The target is a peptidase C39 domain-containing protein from Methylophaga.

Target sequence: MNSQSNYWAIVQEETTGCGIAACANLAQISYAEAKQLANSLGIYAEDKRLWSETAHIRQLLSALNIAASKKQTAFDSWDKLPEKALIALKWREKSGNAFWHWAVFIRQGNDAIVIDSAQRLKSPIRTDFGRMKPKWFIEVE

Starting nanobody sequence: EVQLVESGGGVVQPGGSLRLSCVASRIIVSRSNMAWYRQTPGNQRDWLATILITGHILYADSVKGRFTVSRDNAKNTVYLQMNSLRPEDTALYYCRDNRNQYWGQGTLVTVSS

The two are predicted to dock like this:
């Protein structure tokens, strides 16, 4: 299956905008649209809580009518992920504070992709699963 | 396959108003994020406004306060009410289901005296 023909992957347009971009990808809206919604809720890409806590991304998902599990589940294997999930990549701890990079996992039958909005990637659609080390995930609908 | 048909364009004087309609088939507009765009020759399409599934409405700064989006679920139709029209609003106007990759022919709006 050609993942480009079945999905429009959104690249973040702000350095720390991966949480906003993840919501844009789940809702299939532009980064600009997701940003306008986020900012109207007091959620900004430069606020480190967007990528060090889950409350802001959950507020965005609710405003987009996207259901998210209340559980934050430790990553085990790619095969055990649900059909759609937010995943925490690049988990880091510094001085007792955790932060990460948001990405979106999507399963399409037997095929799976990660949509990774980072600006430095050649393609936002990733299948290099051995190179990605998710810490945990949140199931979404 | 999904079809989106824009109508309601025409010629209007500066300061005038027009209402555009977008009738959808094979999708339900209340279950999609629906958007309006416009395009002038030689340029990329400019995003104007979006009505989300939740009913929340987003506007580009260039049209905020002058344009209003609404949805009629019974007619499966999205509207763009355009007020205080200016010559720079002259363009071909398109509606879009944000997941739909097809652009219709659009509806032409010309603002001139």
């Amino acid at each position: 299956m050609n993942s480009q023909s079945n999905y429009w992957a959104i690249v973040q347009e702000e350095t720390t905008g991966c949480g906003i971009a993840a919501c844009a990808n789940l809702a299939q809206i532009s980064y600009a649209e997701a940003k306008q919604l986020a900012n109207s809720l007091g959620i900004y890409a430069e606020d480190k809580r967007l990528w060090s806590e889950t409350a802001h991304i959950r507020q965005l998902l609710s405003a987009l009518n996207i259901a998210a599990s209340k559980k934050q589940t430790a990553f085990d294997s790619w095969d055990k992920l649900p059909e759609k999930a937010l995943i925490a990549l690049k988990w880091r701890e510094k001085s007792g504070n955790a932060f990460w990079h948001w990405a979106v996992f999507i399963r399409q039958g037997n095929d799976a992709i990660v949509i990774d909005s980072a600006q430095r990637l050649k393609s936002p659609i990733r299948t290099d699963f051995g190179r990605m080390k998710p810490k945990w995930f949140i199931e979404v609908e | 396959e999904v079809q989106l048909v824009e109508s309601g364009g025409g010629v209007v004087q500066p300061g005038g108003s027009l209402r555009l309609s977008c009738v959808a088939s094979r999708i339900i507009v209340s279950r999609s994020n629906m958007a309006w765009y416009r395009q002038t020759p030689g340029n990329q399409r400019d995003w104007l406004a979006t009505i989300l599934i939740t009913g929340h409405i987003l506007y580009a700064d260039s049209v905020k306060g002058r344009f209003t989006v609404s949805r009629d679920n019974a007619k499966n139709t999205v509207y763009l009410q355009m007020n205080s029209l200016r010559p720079e609003d002259t363009a071909l106007y398109y509606c879009r289901d944000n997941r739909n990759q097809y652009w219709g022919q659009g509806t032409l709006v010309t603002v001139s005296s």

All structures and effects on binding are computed predictions, plausible but not measured.

## Design 1

The starting nanobody, the first reference, receives Asn33 to Trp and Gln101 to Ala. Asn33 hydrogen-bonds to the backbone of target Ala27 and contacts Ile29; Gln101 does likewise with target Ser5 and Trp8. Predicted binding is reduced. No reliable pose emerges, perhaps because Trp crowds the site or Ala forfeits a hydrogen bond.

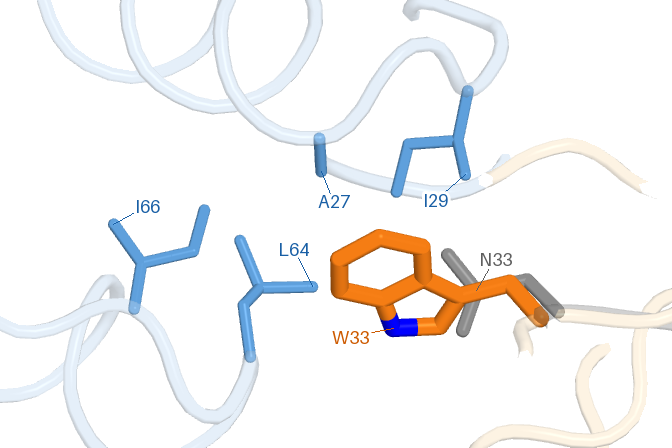
Asn33 (gray) to Trp (orange), with target Ala27, Ile29, Leu64 and Ile66 (blue). These views use one predicted model apiece and draw its polar contacts as dashes; a bond that most other predictions lack is treated as absent in the text.

## Design 2

The mutations are Thr50 to Asn and Leu58 to Ile, both in CDR2. Thr50 hydrogen-bonds to target Glu33, and Leu58 rests against target Glu33, Gln36 and Leu37. Computed binding goes down. The binder's placement becomes uncertain, suggesting that this target helix is sensitive to side-chain shape.

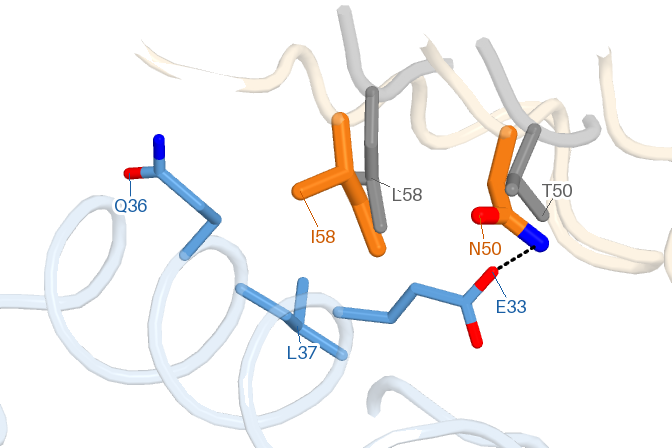
Thr50 to Asn and Leu58 to Ile, with target Glu33, Gln36 and Leu37.

## Design 3

Thr54 to Val accompanies Leu58 to Arg. Thr54 hydrogen-bonds to the backbone of target Ala63 and contacts Leu64 and Asn65, while Leu58 covers target Leu37. The pair is predicted to destabilize the complex. New contacts cannot be assigned, but Val lacks the bonding hydroxyl and Arg puts charge at a packing position.

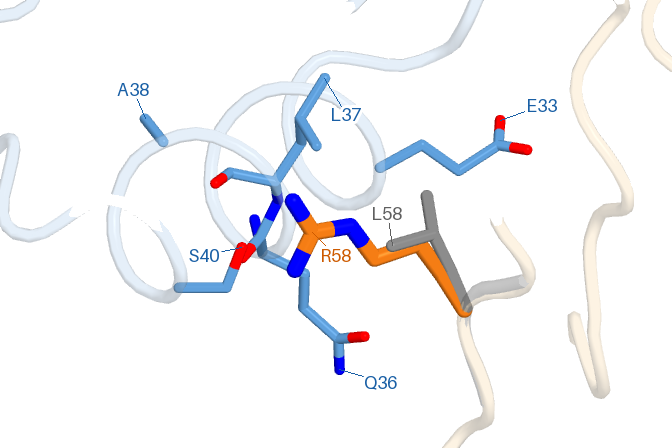
Leu58 to Arg, overlaid on the reference pose, with target Glu33, Gln36 and Leu37.

## Design 4

Ile53 to Arg and Arg99 to Lys alter residues that only graze target Asn65 and Gln28, respectively. Predicted binding is reduced. The model finds no convincing arrangement, and such marginal contacts do not explain why.

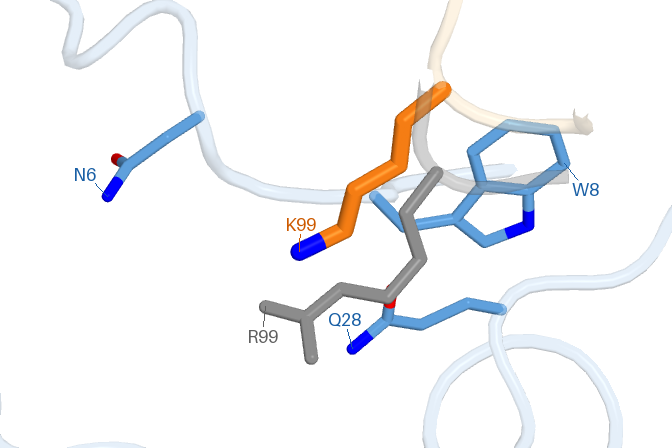
Arg99 to Lys, with target Asn6, Trp8 and Gln28.

## Design 5

CDR3 receives Asn98 to Pro and Arg99 to Pro. Both original residues brush target Gln28, and Asn98 also skirts target Ile29 and Glu33. The change is expected to reduce affinity. No dependable pose results; consecutive prolines may restrict the loop unfavorably.

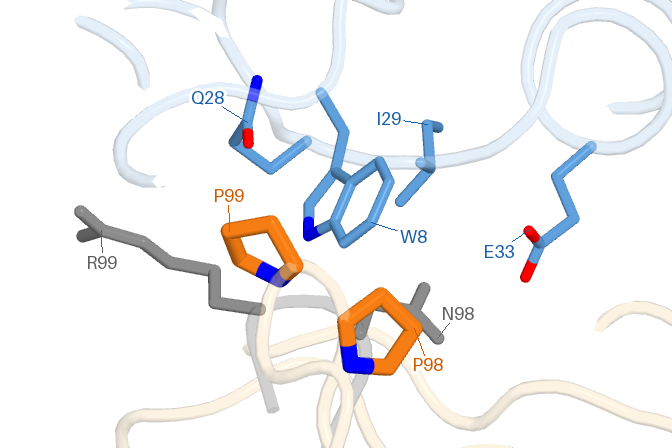
Asn98 to Pro and Arg99 to Pro, overlaid on the reference pose, with target Gln28, Ile29 and Glu33.

## Design 6

Leu52 to Pro and Leu58 to Phe replace two leucines lying against target Leu37. Computed binding falls. The geometry is unresolved, but Pro could distort CDR2 and Phe could be too bulky for the helix face.

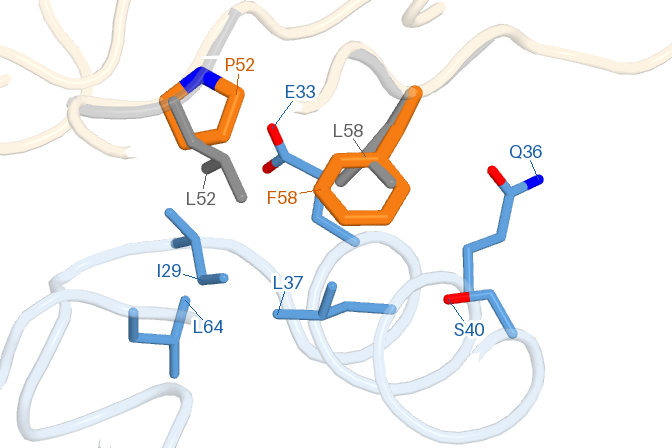
Leu52 to Pro and Leu58 to Phe, overlaid on the reference pose, with target Glu33, Gln36 and Leu37.

## Design 7

His56 to Glu is paired with Asn98 to Ser. His56 leans on target Leu37, and Asn98 lightly contacts target Gln28, Ile29 and Glu33. Predicted binding is greatly improved, and this design becomes the reference.

Glu56 only grazes target Leu37 and Ser40, as Ser98 does target Ala27, Gln28 and Ile29. Framework Tyr37 gains a hydrogen bond to target Glu33, while binder Thr54 loses its bond to target Ala63. The benefit may therefore be indirect, and neither mutation can be credited alone.

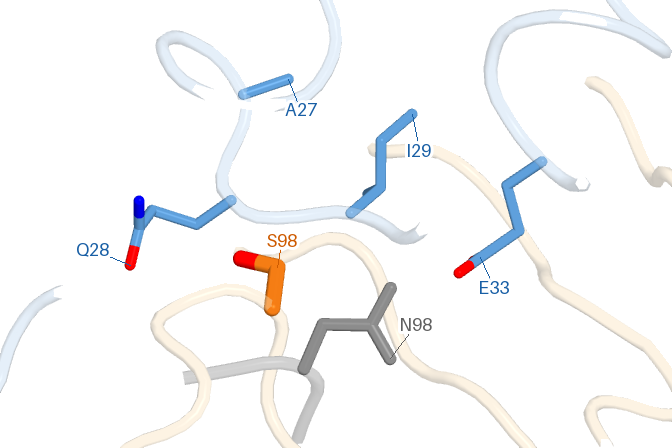
Asn98 to Ser, with target Ala27, Gln28, Ile29 and Glu33.

## Design 8

The mutations are Leu52 to Phe and Arg99 to Ser. Leu52 contacts target Leu37 and Leu64, and Arg99 brushes target Gln28. Computed binding drops sharply.

In a shifted pose, Phe52 retains only target Leu37, and Ser99 has no consistent partner. Binder Tyr37 and Gln101 gain contacts with target Ser30 and Gln28, respectively, but Asn33 leaves target Ile29 and Leu58 leaves target Glu33. The larger ring may push the binder out of register.

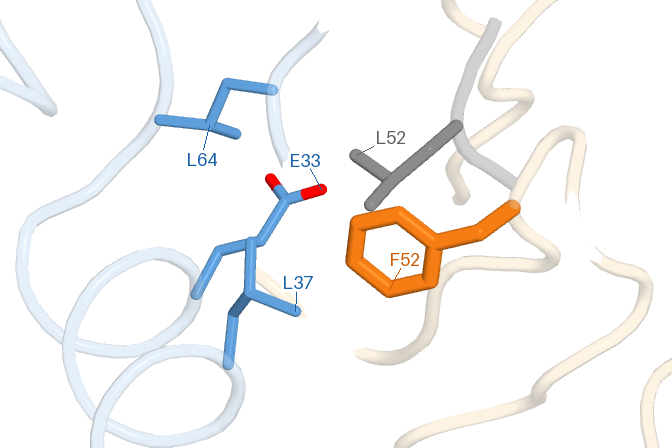
Leu52 to Phe, with target Glu33, Leu37 and Leu64.

## Design 9

Tyr59 to Gly comes with Ser98 to Thr. The Tyr59 backbone hydrogen-bonds to target Gln36, and Ser98 skims target Ala27 through Ile29. These mutations are predicted to destabilize the complex strongly. No trustworthy pose remains; Gly could loosen the bonding strand, or branched Thr could crowd CDR3.

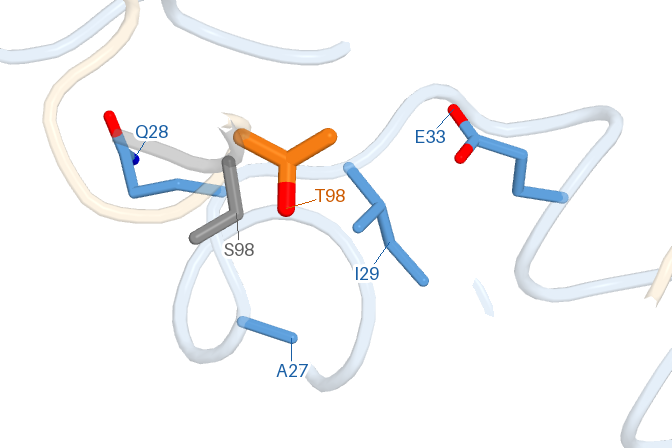
Ser98 to Thr, overlaid on the reference pose, with target Ala27, Gln28 and Ile29.

## Design 10

Leu58 to Phe and Tyr59 to Phe alter neighbors facing target Gln36, with Leu58 also contacting target Glu33 and Leu37. Predicted binding is greatly reduced, and the placement is uncertain. Since Phe59 could keep the backbone hydrogen bond, added bulk at binder position 58 is the likelier cause.

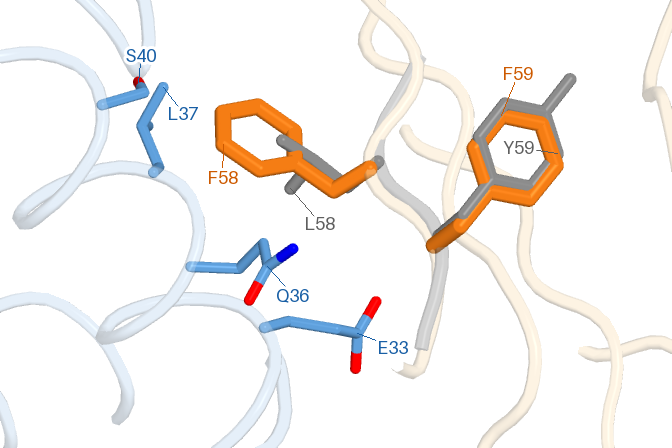
Leu58 to Phe and Tyr59 to Phe, overlaid on the reference pose, with target Glu33, Gln36 and Leu37.

## Design 11

This design combines Glu56 to Asn and Gln101 to His. Glu56 grazes target Leu37 and Ser40, and Gln101 rests on target Asn6. The combination is expected to reduce affinity substantially.

Asn56 still brushes target Leu37. His101 hydrogen-bonds to target Gln28 and the Asn6 backbone, and lies against Tyr7, Trp8 and Gln28. These richer contacts do not explain the loss, although removing the charge at binder position 56 might contribute.

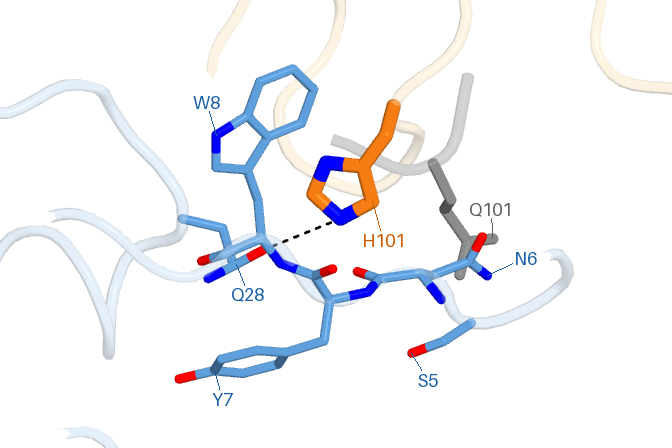
Gln101 to His, with target Asn6, Tyr7, Trp8 and Gln28.

## Design 12

Leu58 to Pro joins Arg99 to Leu. Leu58 sits against target Glu33, Gln36 and Leu37, whereas Arg99 just reaches target Gln28. Computed binding goes down steeply. Although no pose is reliable, Pro plausibly disturbs both the strand and its packing.

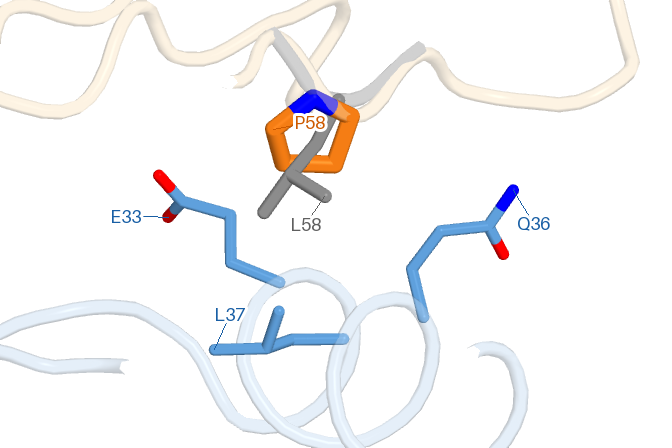
Leu58 to Pro, overlaid on the reference pose, with target Glu33, Gln36 and Leu37.

## Design 13

CDR3 receives Arg96 to Tyr and Asn100 to Gln. Arg96 hydrogen-bonds to the backbone of target Gln28, while Asn100 has no persistent target contact. A large reduction in binding is predicted. The new contacts are unknown, but rigid Tyr probably cannot reproduce the bond made by long, flexible Arg.

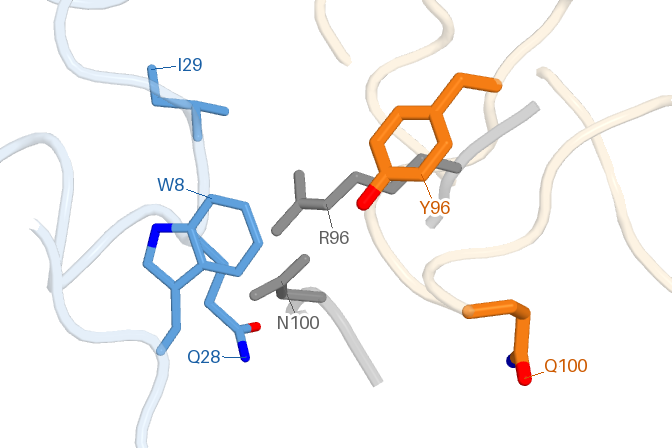
Arg96 to Tyr and Asn100 to Gln, with target Trp8, Gln28 and Ile29.

## Design 14

The mutations are Asn33 to Arg and Thr50 to Asn. Asn33 contacts target Ile29, and Thr50 hydrogen-bonds to target Glu33. Together they are predicted to destabilize the complex severely. No clear pose forms; Arg may suit nonpolar Ile29 poorly, and Asn may misplace the hydrogen-bond donor.

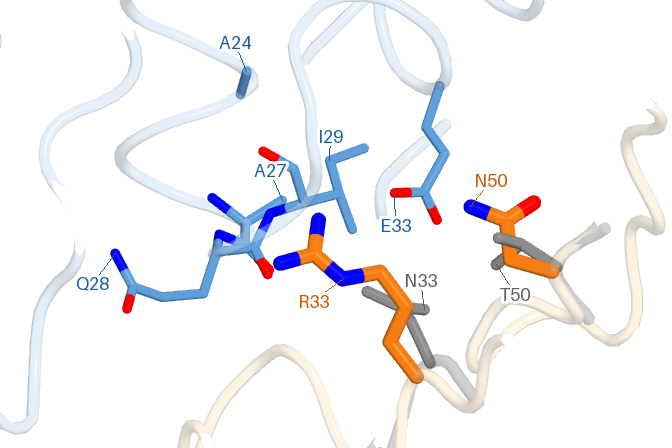
Asn33 to Arg and Thr50 to Asn, overlaid on the reference pose, with target Ala27, Ile29 and Glu33.

## Design 15

Ile53 to Pro accompanies the reversion Ser98 to Asn. Ile53 grazes target Asn65, and Ser98 skims target Ala27 through Ile29. Computed binding goes up, and both mutations enter the reference.

The pose shifts, leaving Pro53 without a stable target contact. Binder Asn98, Asn33 and Tyr37 hydrogen-bond to the backbones of target Leu64, Ala63 and Ser30, respectively. These bonds may outweigh the lost contacts of binder Asn33, Leu58 and Tyr59 with target Ile29, Glu33 and Gln36. Neither mutation's effect is isolated.

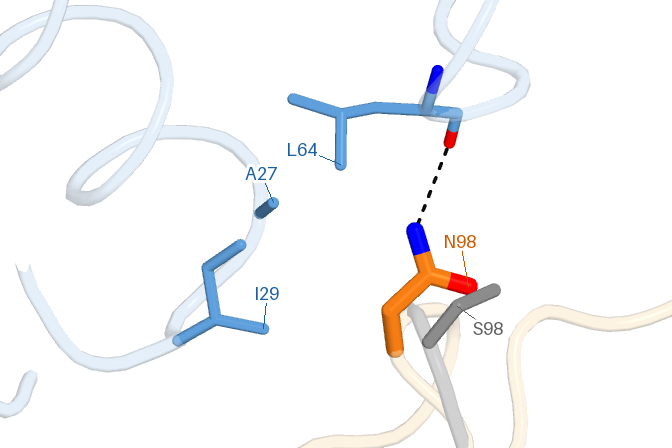
Ser98 to Asn, with the previous binder overlaid on the new pose, beside target Ala27, Ile29 and Leu64.

## Design 16

Arg31 to Lys is combined with Leu58 to Asp. Arg31 has no regular target partner, while Leu58 contacts target Gln36 and Leu37. Predicted binding is much reduced. The binder cannot be placed reliably, possibly because short, charged Asp is a poor match for target Leu37.

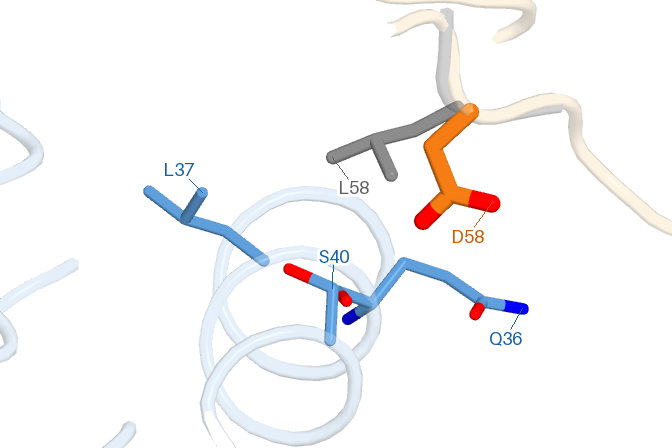
Leu58 to Asp, overlaid on the reference pose, with target Gln36, Leu37 and Ser40.

## Design 17

The mutations are Asn33 to Ile in CDR1 and Ile57 to Leu in CDR2. Asn33 hydrogen-bonds to the backbone of target Ala63, and Ile57 makes no lasting target contact. The pair is expected to enhance affinity, and this design becomes the reference.

The pose moves again, setting Ile33 against target Ile29, while Leu57 remains unengaged. Binder Tyr59 regains its bond to target Gln36, Arg96 meets target Trp8, and Asn98 bonds to the backbone of target Ala27. Hydrophobic pairing of the isoleucines is a plausible reason, though Leu57 may help indirectly.

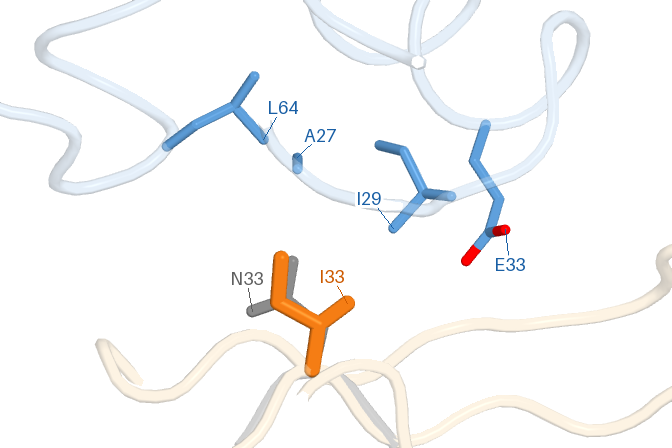
Asn33 to Ile, with the previous binder overlaid on the new pose, beside target Ala27, Ile29 and Leu64.

## Design 18

Ala35 to Val is paired with Arg96 to Tyr. Ala35 lightly touches target Glu33, and Arg96 contacts target Trp8 and bonds to the Gln28 backbone. Computed binding declines sharply. No credible pose is found; loss of the Arg contacts would agree with design 13, although Val could also crowd target Glu33.

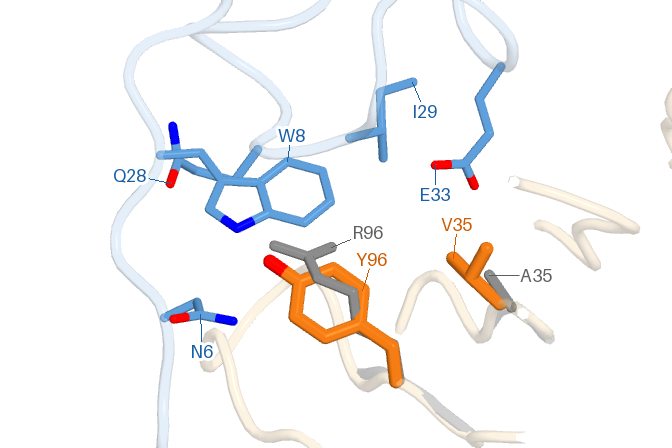
Ala35 to Val and Arg96 to Tyr, overlaid on the reference pose, with target Trp8, Gln28 and Glu33.

## What the predictions favor

Design 17 is the best overall, carrying Asn33 to Ile, Ile53 to Pro, His56 to Glu and Ile57 to Leu. Its predicted binding is greatly improved over the start, with moderate confidence in the interface.

Final sequence: EVQLVESGGGVVQPGGSLRLSCVASRIIVSRSIMAWYRQTPGNQRDWLATILPTGELLYADSVKGRFTVSRDNAKNTVYLQMNSLRPEDTALYYCRDNRNQYWGQGTLVTVSS

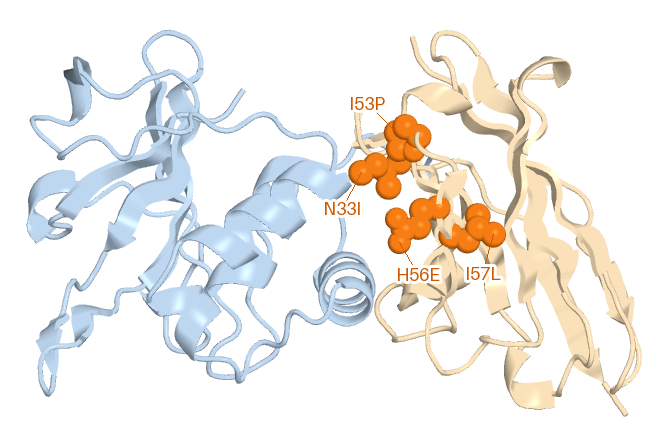
The final complex, with the target pale blue, the binder pale orange and mutated side chains as orange spheres.

Along the target helix bearing Glu33, Gln36 and Leu37, the predictions favor hydroxyl donors beside nonpolar packing. Binder Tyr37 and Thr50 hydrogen-bond to target Glu33, with framework Trp47 alongside. Binder Leu52 and Leu58 cover target Leu37, and the Tyr59 backbone bonds to target Gln36.

Around the target's loops, they favor an aliphatic residue at binder position 33 against target Ile29, and polar CDR3 side chains that reach exposed backbone. Binder Arg96, Asn98 and Gln101 bond to target Gln28, Ala27 and Tyr7, respectively, while binder Tyr37, Arg96 and Trp103 gather around target Trp8.

The predictions disfavor replacing binder Leu52 or Leu58, as well as Trp or Arg at position 33, Asn at 50 and Tyr at 96. Extra contacts alone do not ensure better predicted binding. Because every mutation comes paired with another, each single-position preference remains an inference.